The target is flagellar assembly protein H from *Microseira wollei*.

Target sequence: MLGLSELRQTRVFQEALEEGRQEGRQQGRQEGRQEGRQEGRQEGRQEGKLQSIPRISEFGLSQDAIGQILDLPPELVQQAATSFHQQNLAAFIQVVHRERTLFSPQDFVDLEQLIEVLPDNLEELSIAIINWYKQPEKSQILARLVQVRETLKNNTSESGYQTETSTVETPENQLYKQTLINQIAK

Starting nanobody (VHH), numbered sequentially along the chain: QVQLVESGGGLAKPGGSLRLSCVATGTIFRIVAMGWYRQAPGKDRELVAEIISRGIINYADSVKGRFTISRDDAKNAVYLQMSDLKSEDTAVYYCNILAFDRDSYGSDPYEYWGQGTRVTVSS

Modelled complex:
Amino acid sequence: MLGLSELRQTRVFQEALEEGRQEGRQQGRQEGRQEGRQEGRQEGRQEGKLQSIPRISEFGLSQDAIGQILDLPPELVQQAATSFHQQNLAAFIQVVHRERTLFSPQDFVDLEQLIEVLPDNLEELSIAIINWYKQPEKSQILARLVQVRETLKNNTSESGYQTETSTVETPENQLYKQTLINQIAK
Amino acid sequence: QVQLVESGGGLAKPGGSLRLSCVATGTIFRIVAMGWYRQAPGKDRELVAEIISRGIINYADSVKGRFTISRDDAKNAVYLQMSDLKSEDTAVYYCNILAFDRDSYGSDPYEYWGQGTRVTVSS
Repeated sequence: MLGLSELRQTRVFQEALEEGRQEGRQQGRQEGRQEGRQEGRQEGRQEGKLQSIPRISEFGLSQDAIGQILDLPPELVQQAATSFHQQNLAAFIQVVHRERTLFSPQDFVDLEQLIEVLPDNLEELSIAIINWYKQPEKSQILARLVQVRETLKNNTSESGYQTETSTVETPENQLYKQTLINQIAK
Repeated sequence: QVQLVESGGGLAKPGGSLRLSCVATGTIFRIVAMGWYRQAPGKDRELVAEIISRGIINYADSVKGRFTISRDDAKNAVYLQMSDLKSEDTAVYYCNILAFDRDSYGSDPYEYWGQGTRVTVSS
């Protein structure tokens, strides 16, 4: 038999259950949105860090420096920095080959001397060339290199199969140094 | 706007010492790297020394053991202690700073240069 206390409990209980269900649904939706926004911000921050690697590499900083600046694992930095330096050397070789008139004869003497003392190492060769062409006097060369790098990057991105199944060799013991010297000496 | 103010250049004798200073003024959000470059007459500008915010220090081979770079983060300053100076150290020395303009990765960093301070080493 329901007394007045039990009847009030029944109505209050149903109102509390309904209020609790509404709050639970709101909290679940808010918590889900907050978690999604936090994950998106973390992914956006990591993606922003990864996008910064080529931009910082353009200033001639080493992989180790970039990793410390961005607080990123070495393998993430190495992959993006290596890709940038490969594109940079390819672009530089293309500009030297196709647009030699941008360079003075003294430029080629200086470049040959710069490269000959370096080991056949992709990053060291690329950074040395970056430091050479970022001088104010080389601004036309820099501007052209940036354009060519963007063209090479876009072609690779548009052809995902070529990137994933690339037939272009990227040998571990790449003869980057000899290729550079051969183009410069022409 | 950001300005780099260099000081400490001048005339020195071989074997002597100089201390270069560079102080960044203006609004800089985050300094990534600070360093010194030099340009001798008729030559290209070359890196002398750089220090990156977490203490990575690089020197040109020609100055290793003779020059010491340091920074003061509170002052946004970078210093070059030059010892055992040689005639081949004669050049205009430029302060260089690489910095982000905001608290956001994915933006471009900016490179700032000083006007240069002359160092002359002669007998």

All structures and binding changes described here are predictions of a computational model, not experimental observations.

## Mutant 1: Y105H

Y105->H, in the binder's CDR3 loop, ranks lower than the starting design, which serves as the first reference. Histidine keeps an aromatic ring but is smaller and more polar than tyrosine. Neither design can be placed reliably on the target, so contacts do not explain the difference.

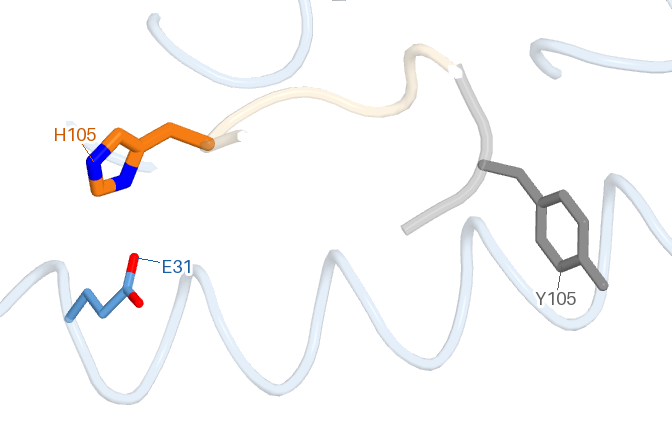
Y105->H near target E31, with the old side chain in gray, the new one in orange and the target in blue. In every panel, a dashed line is a polar contact in that particular model; some don't hold up in repeat predictions, and the text doesn't count them.

## Mutant 2: L98W

L98->W, also in CDR3, is computed to be unfavorable, and the starting design remains the reference. The mutation replaces a branched aliphatic side chain with a much bulkier indole. The binding mode is uncertain both before and after, so the loss cannot be traced to a particular interaction.

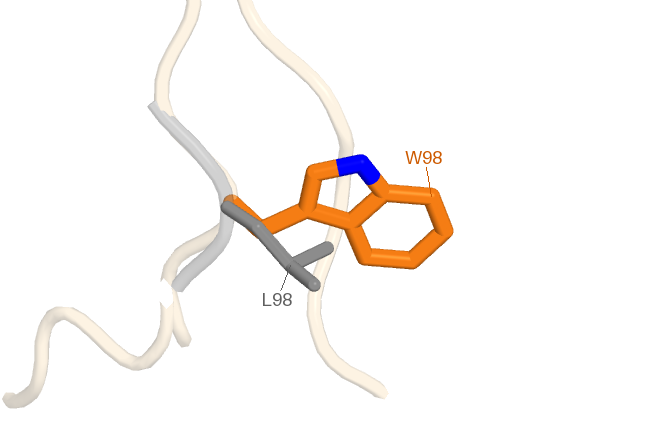
L98->W, with no target residue close enough to be drawn.

## Mutant 3: G106D + D108N

With G106->D + D108->N in CDR3, predicted affinity rises, and this mutant becomes the reference. The binder now adopts a defined position on the target. Its N108 rests against target E18 and forms a hydrogen bond with target R55, while its D106 only grazes target R21, R25, G48 and R55.

The pair effectively moves a negative charge along the loop. A neutral amide plausibly suits the neighborhood of a glutamate better than an aspartate does, and the new aspartate lies among arginines. Neither mutation is tested alone, so their contributions cannot be separated.

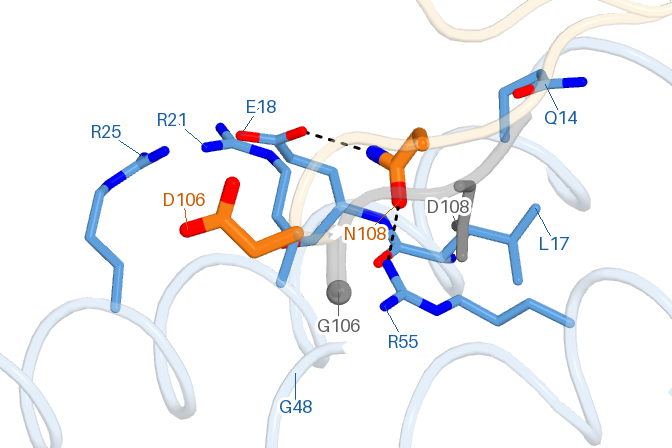
G106->D + D108->N with target Q14, L17, E18, R21, R25, G48 and R55.

## Mutant 4: N108A

N108->A in CDR3 gives a poorer predicted binder and is not kept. Alanine still touches target R55, but lacks the asparagine's hydrogen bond to it and its contact with target E18. Elsewhere, binder L98 separates from target L61, and binder P109 from target R55. A new hydrogen bond from the backbone of binder D106 to target R55 apparently does not compensate. The amide at 108 may therefore help to seat the surrounding loop.

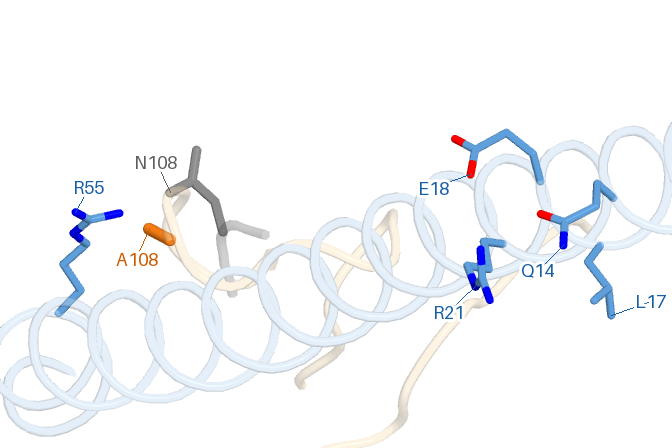
N108->A with target Q14, L17, E18, R21 and R55.

## Mutant 5: D106N + S107E + Y110L

The CDR3 combination D106->N + S107->E + Y110->L ranks far lower and is discarded. In the reference, binder D106 and S107 both make marginal contact with target R21 and R55, and binder Y110 lies against target Q14. The mutant has no dependable binding mode. Shifting the negative charge, enlarging residue 107 or removing the aromatic ring could each contribute.

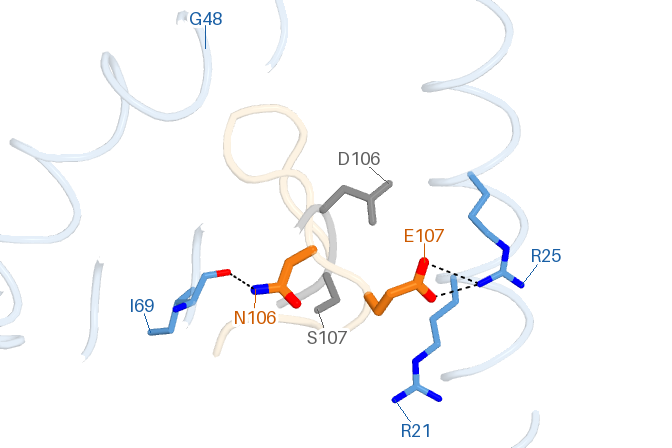
D106->N + S107->E with target R21, R25, G48 and I69.

## Mutant 6: L98N + E111D

Predicted affinity falls sharply with L98->N + E111->D in CDR3, leaving the reference unchanged. Binder L98 sits against the hydrophobic target residues F59 and L61. Binder E111 also contacts F59 and forms a salt bridge with target K134. Asparagine would bring a polar group to this nonpolar patch, and aspartate keeps the charge but shortens its reach. Either could explain why the mutant no longer settles on the target.

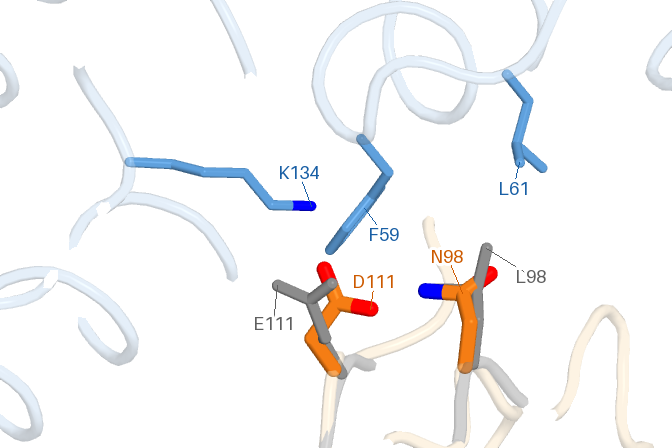
L98->N + E111->D with target F59, L61 and K134.

## Mutant 7: E50Q + E111V

E50->Q + E111->V, in CDR2 and CDR3 respectively, is computed to be strongly unfavorable and is dropped. Binder E50 has no persistent target contact in the reference, whereas E111 engages target F59 and K134. Valine cannot form the salt bridge, which makes it a plausible cause. However, the mutant complex is poorly defined, and an indirect effect of neutralizing E50 remains possible.

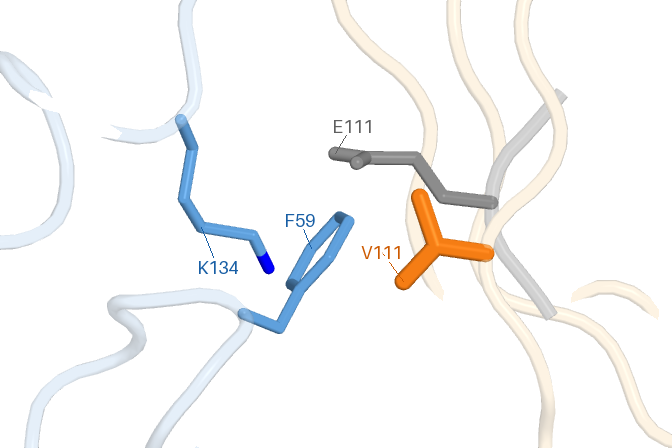
E111->V with target F59 and K134.

## Mutant 8: L98F

On its own, L98->F in CDR3 gives a much poorer predicted binder, and the reference stands. The leucine's contacts with target F59 and L61 give way to an uncertain placement of the whole nanobody. Both side chains are hydrophobic, so shape is the likelier issue: the larger, rigid ring may not fit the interface as this reference arranges it.

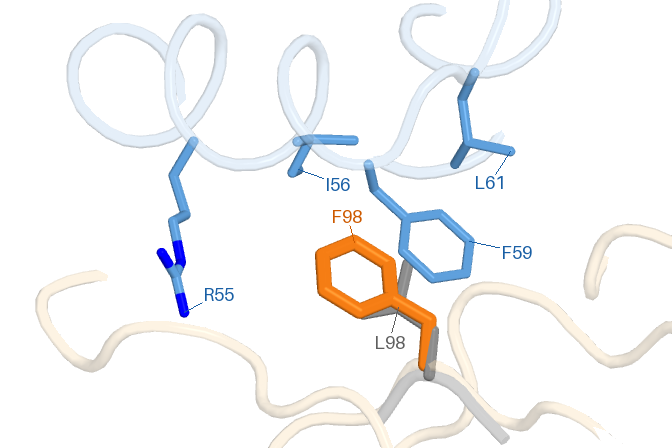
L98->F with target R55, I56, F59 and L61.

## Mutant 9: S53L + N108H + E111P

S53->L + N108->H + E111->P, spanning CDR2 and CDR3, ranks far below the reference and is not retained. Before mutation, binder S53 only brushes target I69, N108 hydrogen-bonds to target R55, and E111 pairs with target K134. Leucine adds bulk, histidine alters the hydrogen-bonding geometry, and proline removes a charge while constraining the backbone. No reliable complex emerges to distinguish these effects.

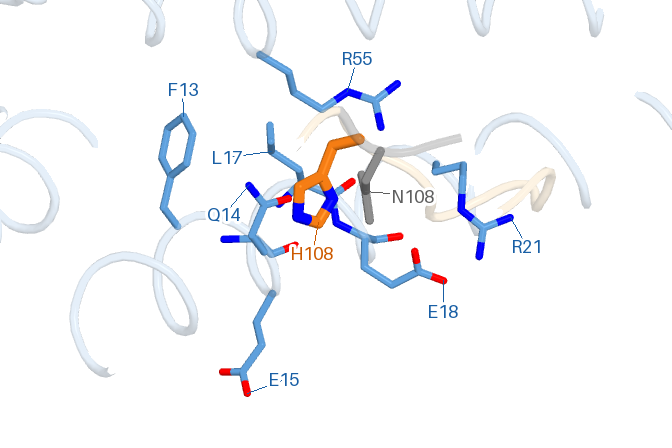
N108->H with nearby target residues, including Q14, L17, E18, R21 and R55.

## Mutant 10: I56L + L98V

Predicted affinity falls with I56->L + L98->V, in the binder's CDR2 and CDR3, and neither mutation is kept. In the reference, binder I56 contacts target A65 and Q68, and binder L98 contacts target F59 and L61. Both replacements are conservative, yet the mutant's position on the target is unresolved. Valine may be too short for its patch, or leucine's different branching may fit less well at 56.

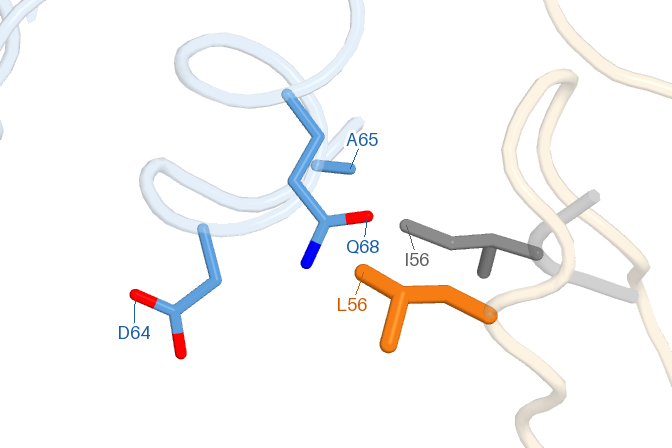
Binder I56->L with target D64, A65 and Q68.

## Mutant 11: P109T

The single CDR3 mutation P109->T is computed to be highly unfavorable, so proline stays. Its ring lies against R55 and F59, about one turn apart on a target helix, whereas the threonine mutant has no well-defined binding mode. Proline probably supplies both a compact nonpolar surface and a backbone restraint that positions its neighbors, binder N108 and E111.

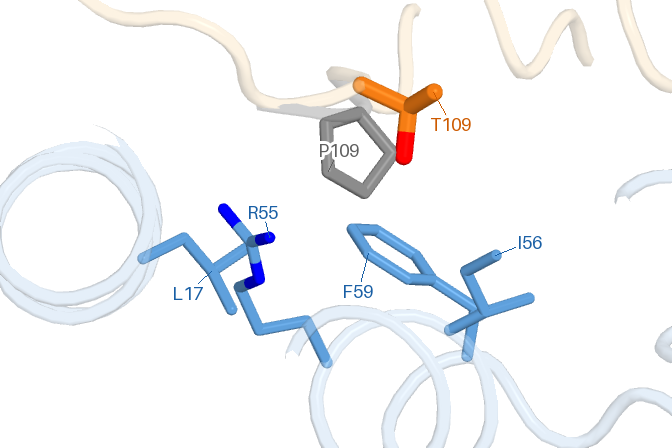
P109->T with target L17, R55, I56 and F59.

## Mutant 12: E50H + L98G + Y110F

E50->H + L98->G + Y110->F, across CDR2 and CDR3, is a far poorer predicted binder and is set aside. Glycine removes the side chain that meets target F59 and L61, and phenylalanine removes the hydroxyl from the residue beside target Q14. Binder E50 has no stable contact to lose. Lost hydrophobic packing at 98 is a reasonable explanation, but it is not isolated, and the mutant cannot be placed with confidence.

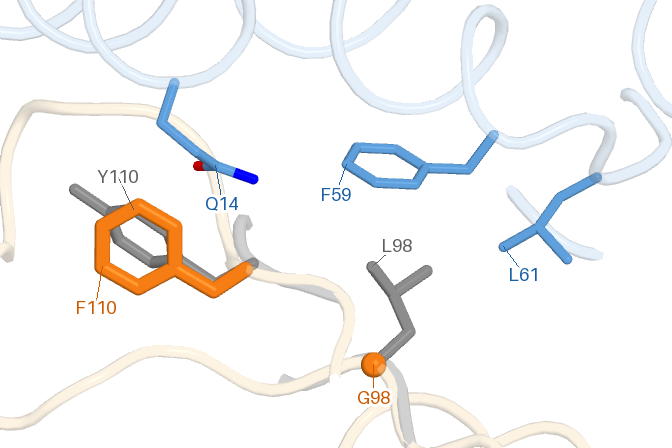
L98->G + Y110->F with target Q14, F59 and L61.

## Mutant 13: Y110E

With Y110->E in CDR3, predicted affinity falls steeply, and the reference is retained. Tyrosine contacts target Q14, while the glutamate mutant lacks a settled orientation. That contact alone hardly explains so large a loss. The ring may also support the loop's conformation, or an added negative charge beside binder E111 may be poorly tolerated.

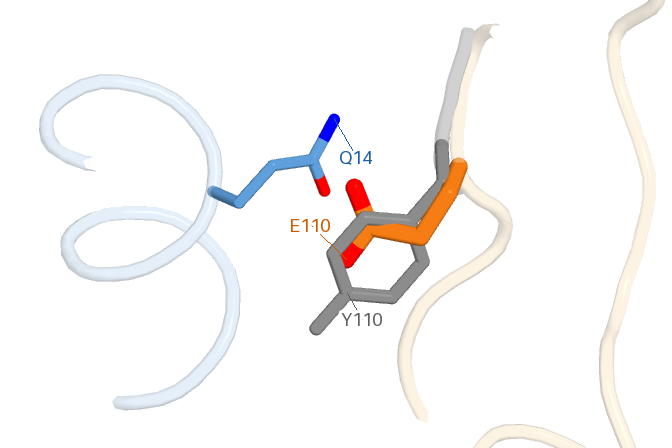
Y110->E with target Q14.

## Mutant 14: S107Y

S107->Y in CDR3 ranks far higher and becomes the reference. Serine makes only glancing contact with target R21 and R55, whereas tyrosine lies against target R45, G48, K49 and L70. The binder shifts on the target: its F100 gains contact with target L70, and its Y105 moves from target K49 and L70 to R41 and G44.

Target G48 has no side chain and probably leaves a hollow on the helix. An aromatic ring could fill it, flanked by leucine and the aliphatic portions of arginine and lysine.

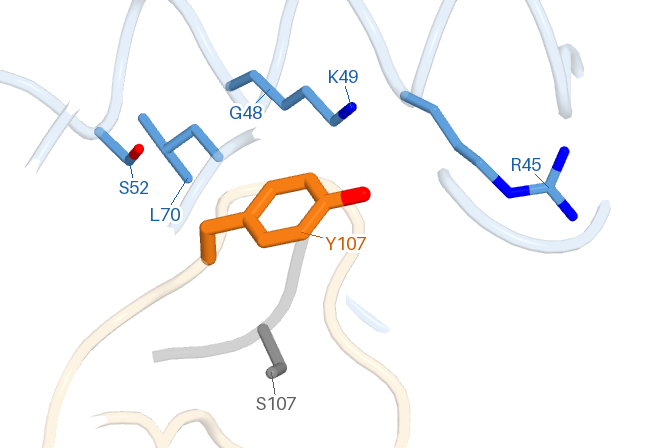
S107->Y with target R45, G48, K49, S52 and L70.

## Mutant 15: D103G

D103->G in CDR3 leaves predicted affinity essentially unchanged and is not adopted. Neither aspartate nor glycine holds a lasting contact with the target, consistent with a side chain that is dispensable here. Binder N108 loses its packing against target R55, with no evident net cost.

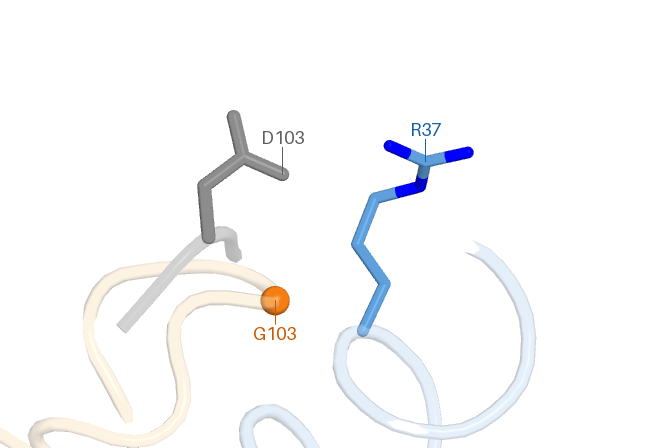
D103->G with target R37.

## Mutant 16: V32A

V32->A in CDR1 is computed to be favorable and is carried into the reference. Alanine preserves the valine's contact with target I69, and the differences appear elsewhere. Binder R30 gains a hydrogen bond to the backbone of target I69, binder I56 reaches target D64, and binder D103 forms a salt bridge with target R45. In exchange, binder L98 loses target L61, and binder F100 loses target I56 and L70. The smaller side chain may let CDR1 settle closer to the target helix.

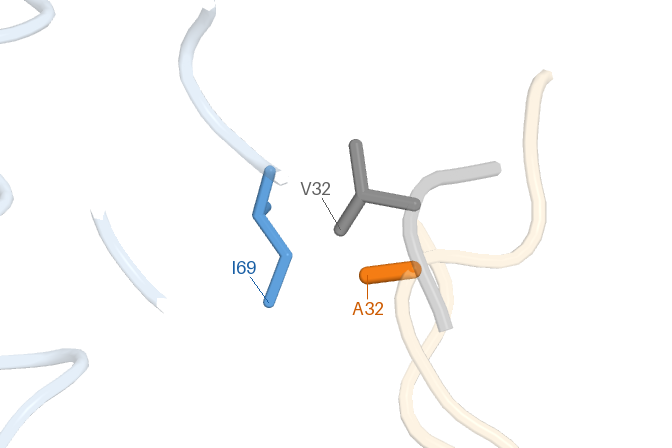
V32->A with target I69.

## Mutant 17: I52L + L98F + D103G

I52->L + L98->F + D103->G, in CDR2 and CDR3, is a better predicted binder and replaces the reference. Binder L52 keeps the isoleucine's contacts with target A65, Q68 and I69. Binder F98 spans target I56, F59 and L61, where leucine reaches only F59, and G103 gives up the salt bridge to target R45.

The binder also shifts. Its framework residue D44 hydrogen-bonds to target Q135, its R54 meets target D71, and its F100 regains target I56. The hydrogen bonds from binder R30 to target I69 and from binder Y107 to target R45 are lost, as is the contact of binder I56 with target D64.

L98->F alone is strongly unfavorable in mutant 8, so the intervening or accompanying mutations may create room for the ring. The gain cannot be assigned to any single mutation.

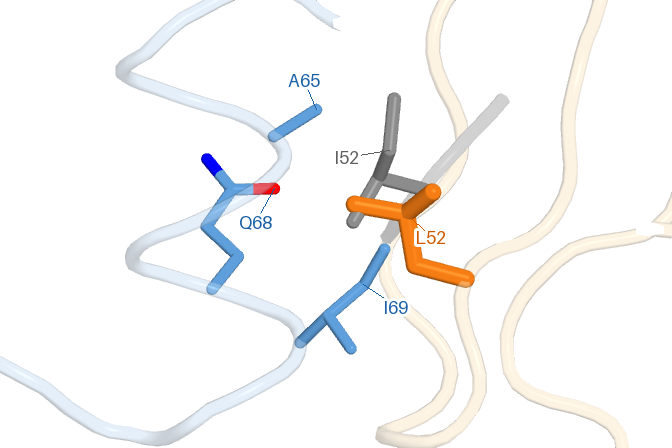
I52->L with target A65, Q68 and I69.

## Mutant 18: L52I + F100P + P109S

L52->I + F100->P + P109->S, in CDR2 and CDR3, ranks far lower and is rejected. In the reference, binder L52 contacts target A65, Q68 and I69, binder F100 covers target I56, I69 and L70, and binder P109 meets target R55, I56 and F59. The mutant has no trustworthy placement. Because isoleucine at 52 makes the same contacts in earlier designs, the likelier causes are loss of the aromatic ring and altered backbone restraints in CDR3.

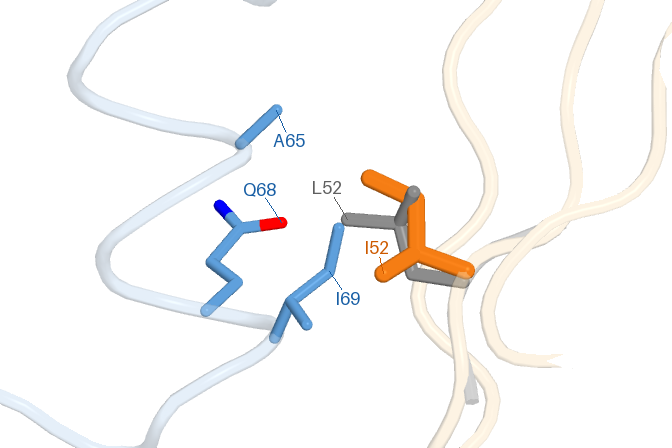
L52->I with target A65, Q68 and I69.

## Final design and target preferences

Mutant 17 is the best design overall, ranking far above the start with a confidently predicted interface. It carries V32->A + I52->L + L98->F + D103->G + G106->D + S107->Y + D108->N.

Final sequence: QVQLVESGGGLAKPGGSLRLSCVATGTIFRIAAMGWYRQAPGKDRELVAEILSRGIINYADSVKGRFTISRDDAKNAVYLQMSDLKSEDTAVYYCNIFAFDRGSYDYNPYEYWGQGTRVTVSS

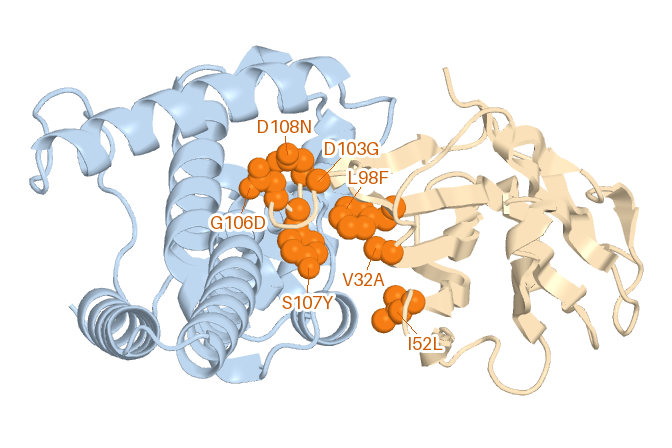
The final complex, with the target in pale blue, the binder in pale orange and side chains that differ from the start as orange spheres.

The predictions favor a binder whose CDR3 covers the hydrophobic surface formed by target I56, F59, L61, I69 and L70, here using F98, F100 and P109. They also favor tyrosine at binder position 107, the clearest single gain, which lies over target G48, K49, S52 and L70 and hydrogen-bonds to S52 through its backbone. Binder Y105 extends this aromatic coverage to target G44 and R45. Around target I69, a small side chain suits binder position 32 and an aliphatic one suits 52, with binder I56 against the adjacent target Q68.

The favored polar groups are an amide at binder position 108 for target R55 and a glutamate at 111 for target K134. The modelled interface also includes a salt bridge from binder R54 to target D71 and hydrogen bonds from binder D44 and the binder R45 backbone to target Q135, although no mutant tests these positions.

The predictions disfavor alanine at binder position 108, threonine at 109 and glutamate at 110, as well as combinations that replace E111 or F100 or make 98 small or polar. Position 98 is best kept hydrophobic, with a larger ring only where the rest of the interface accommodates it.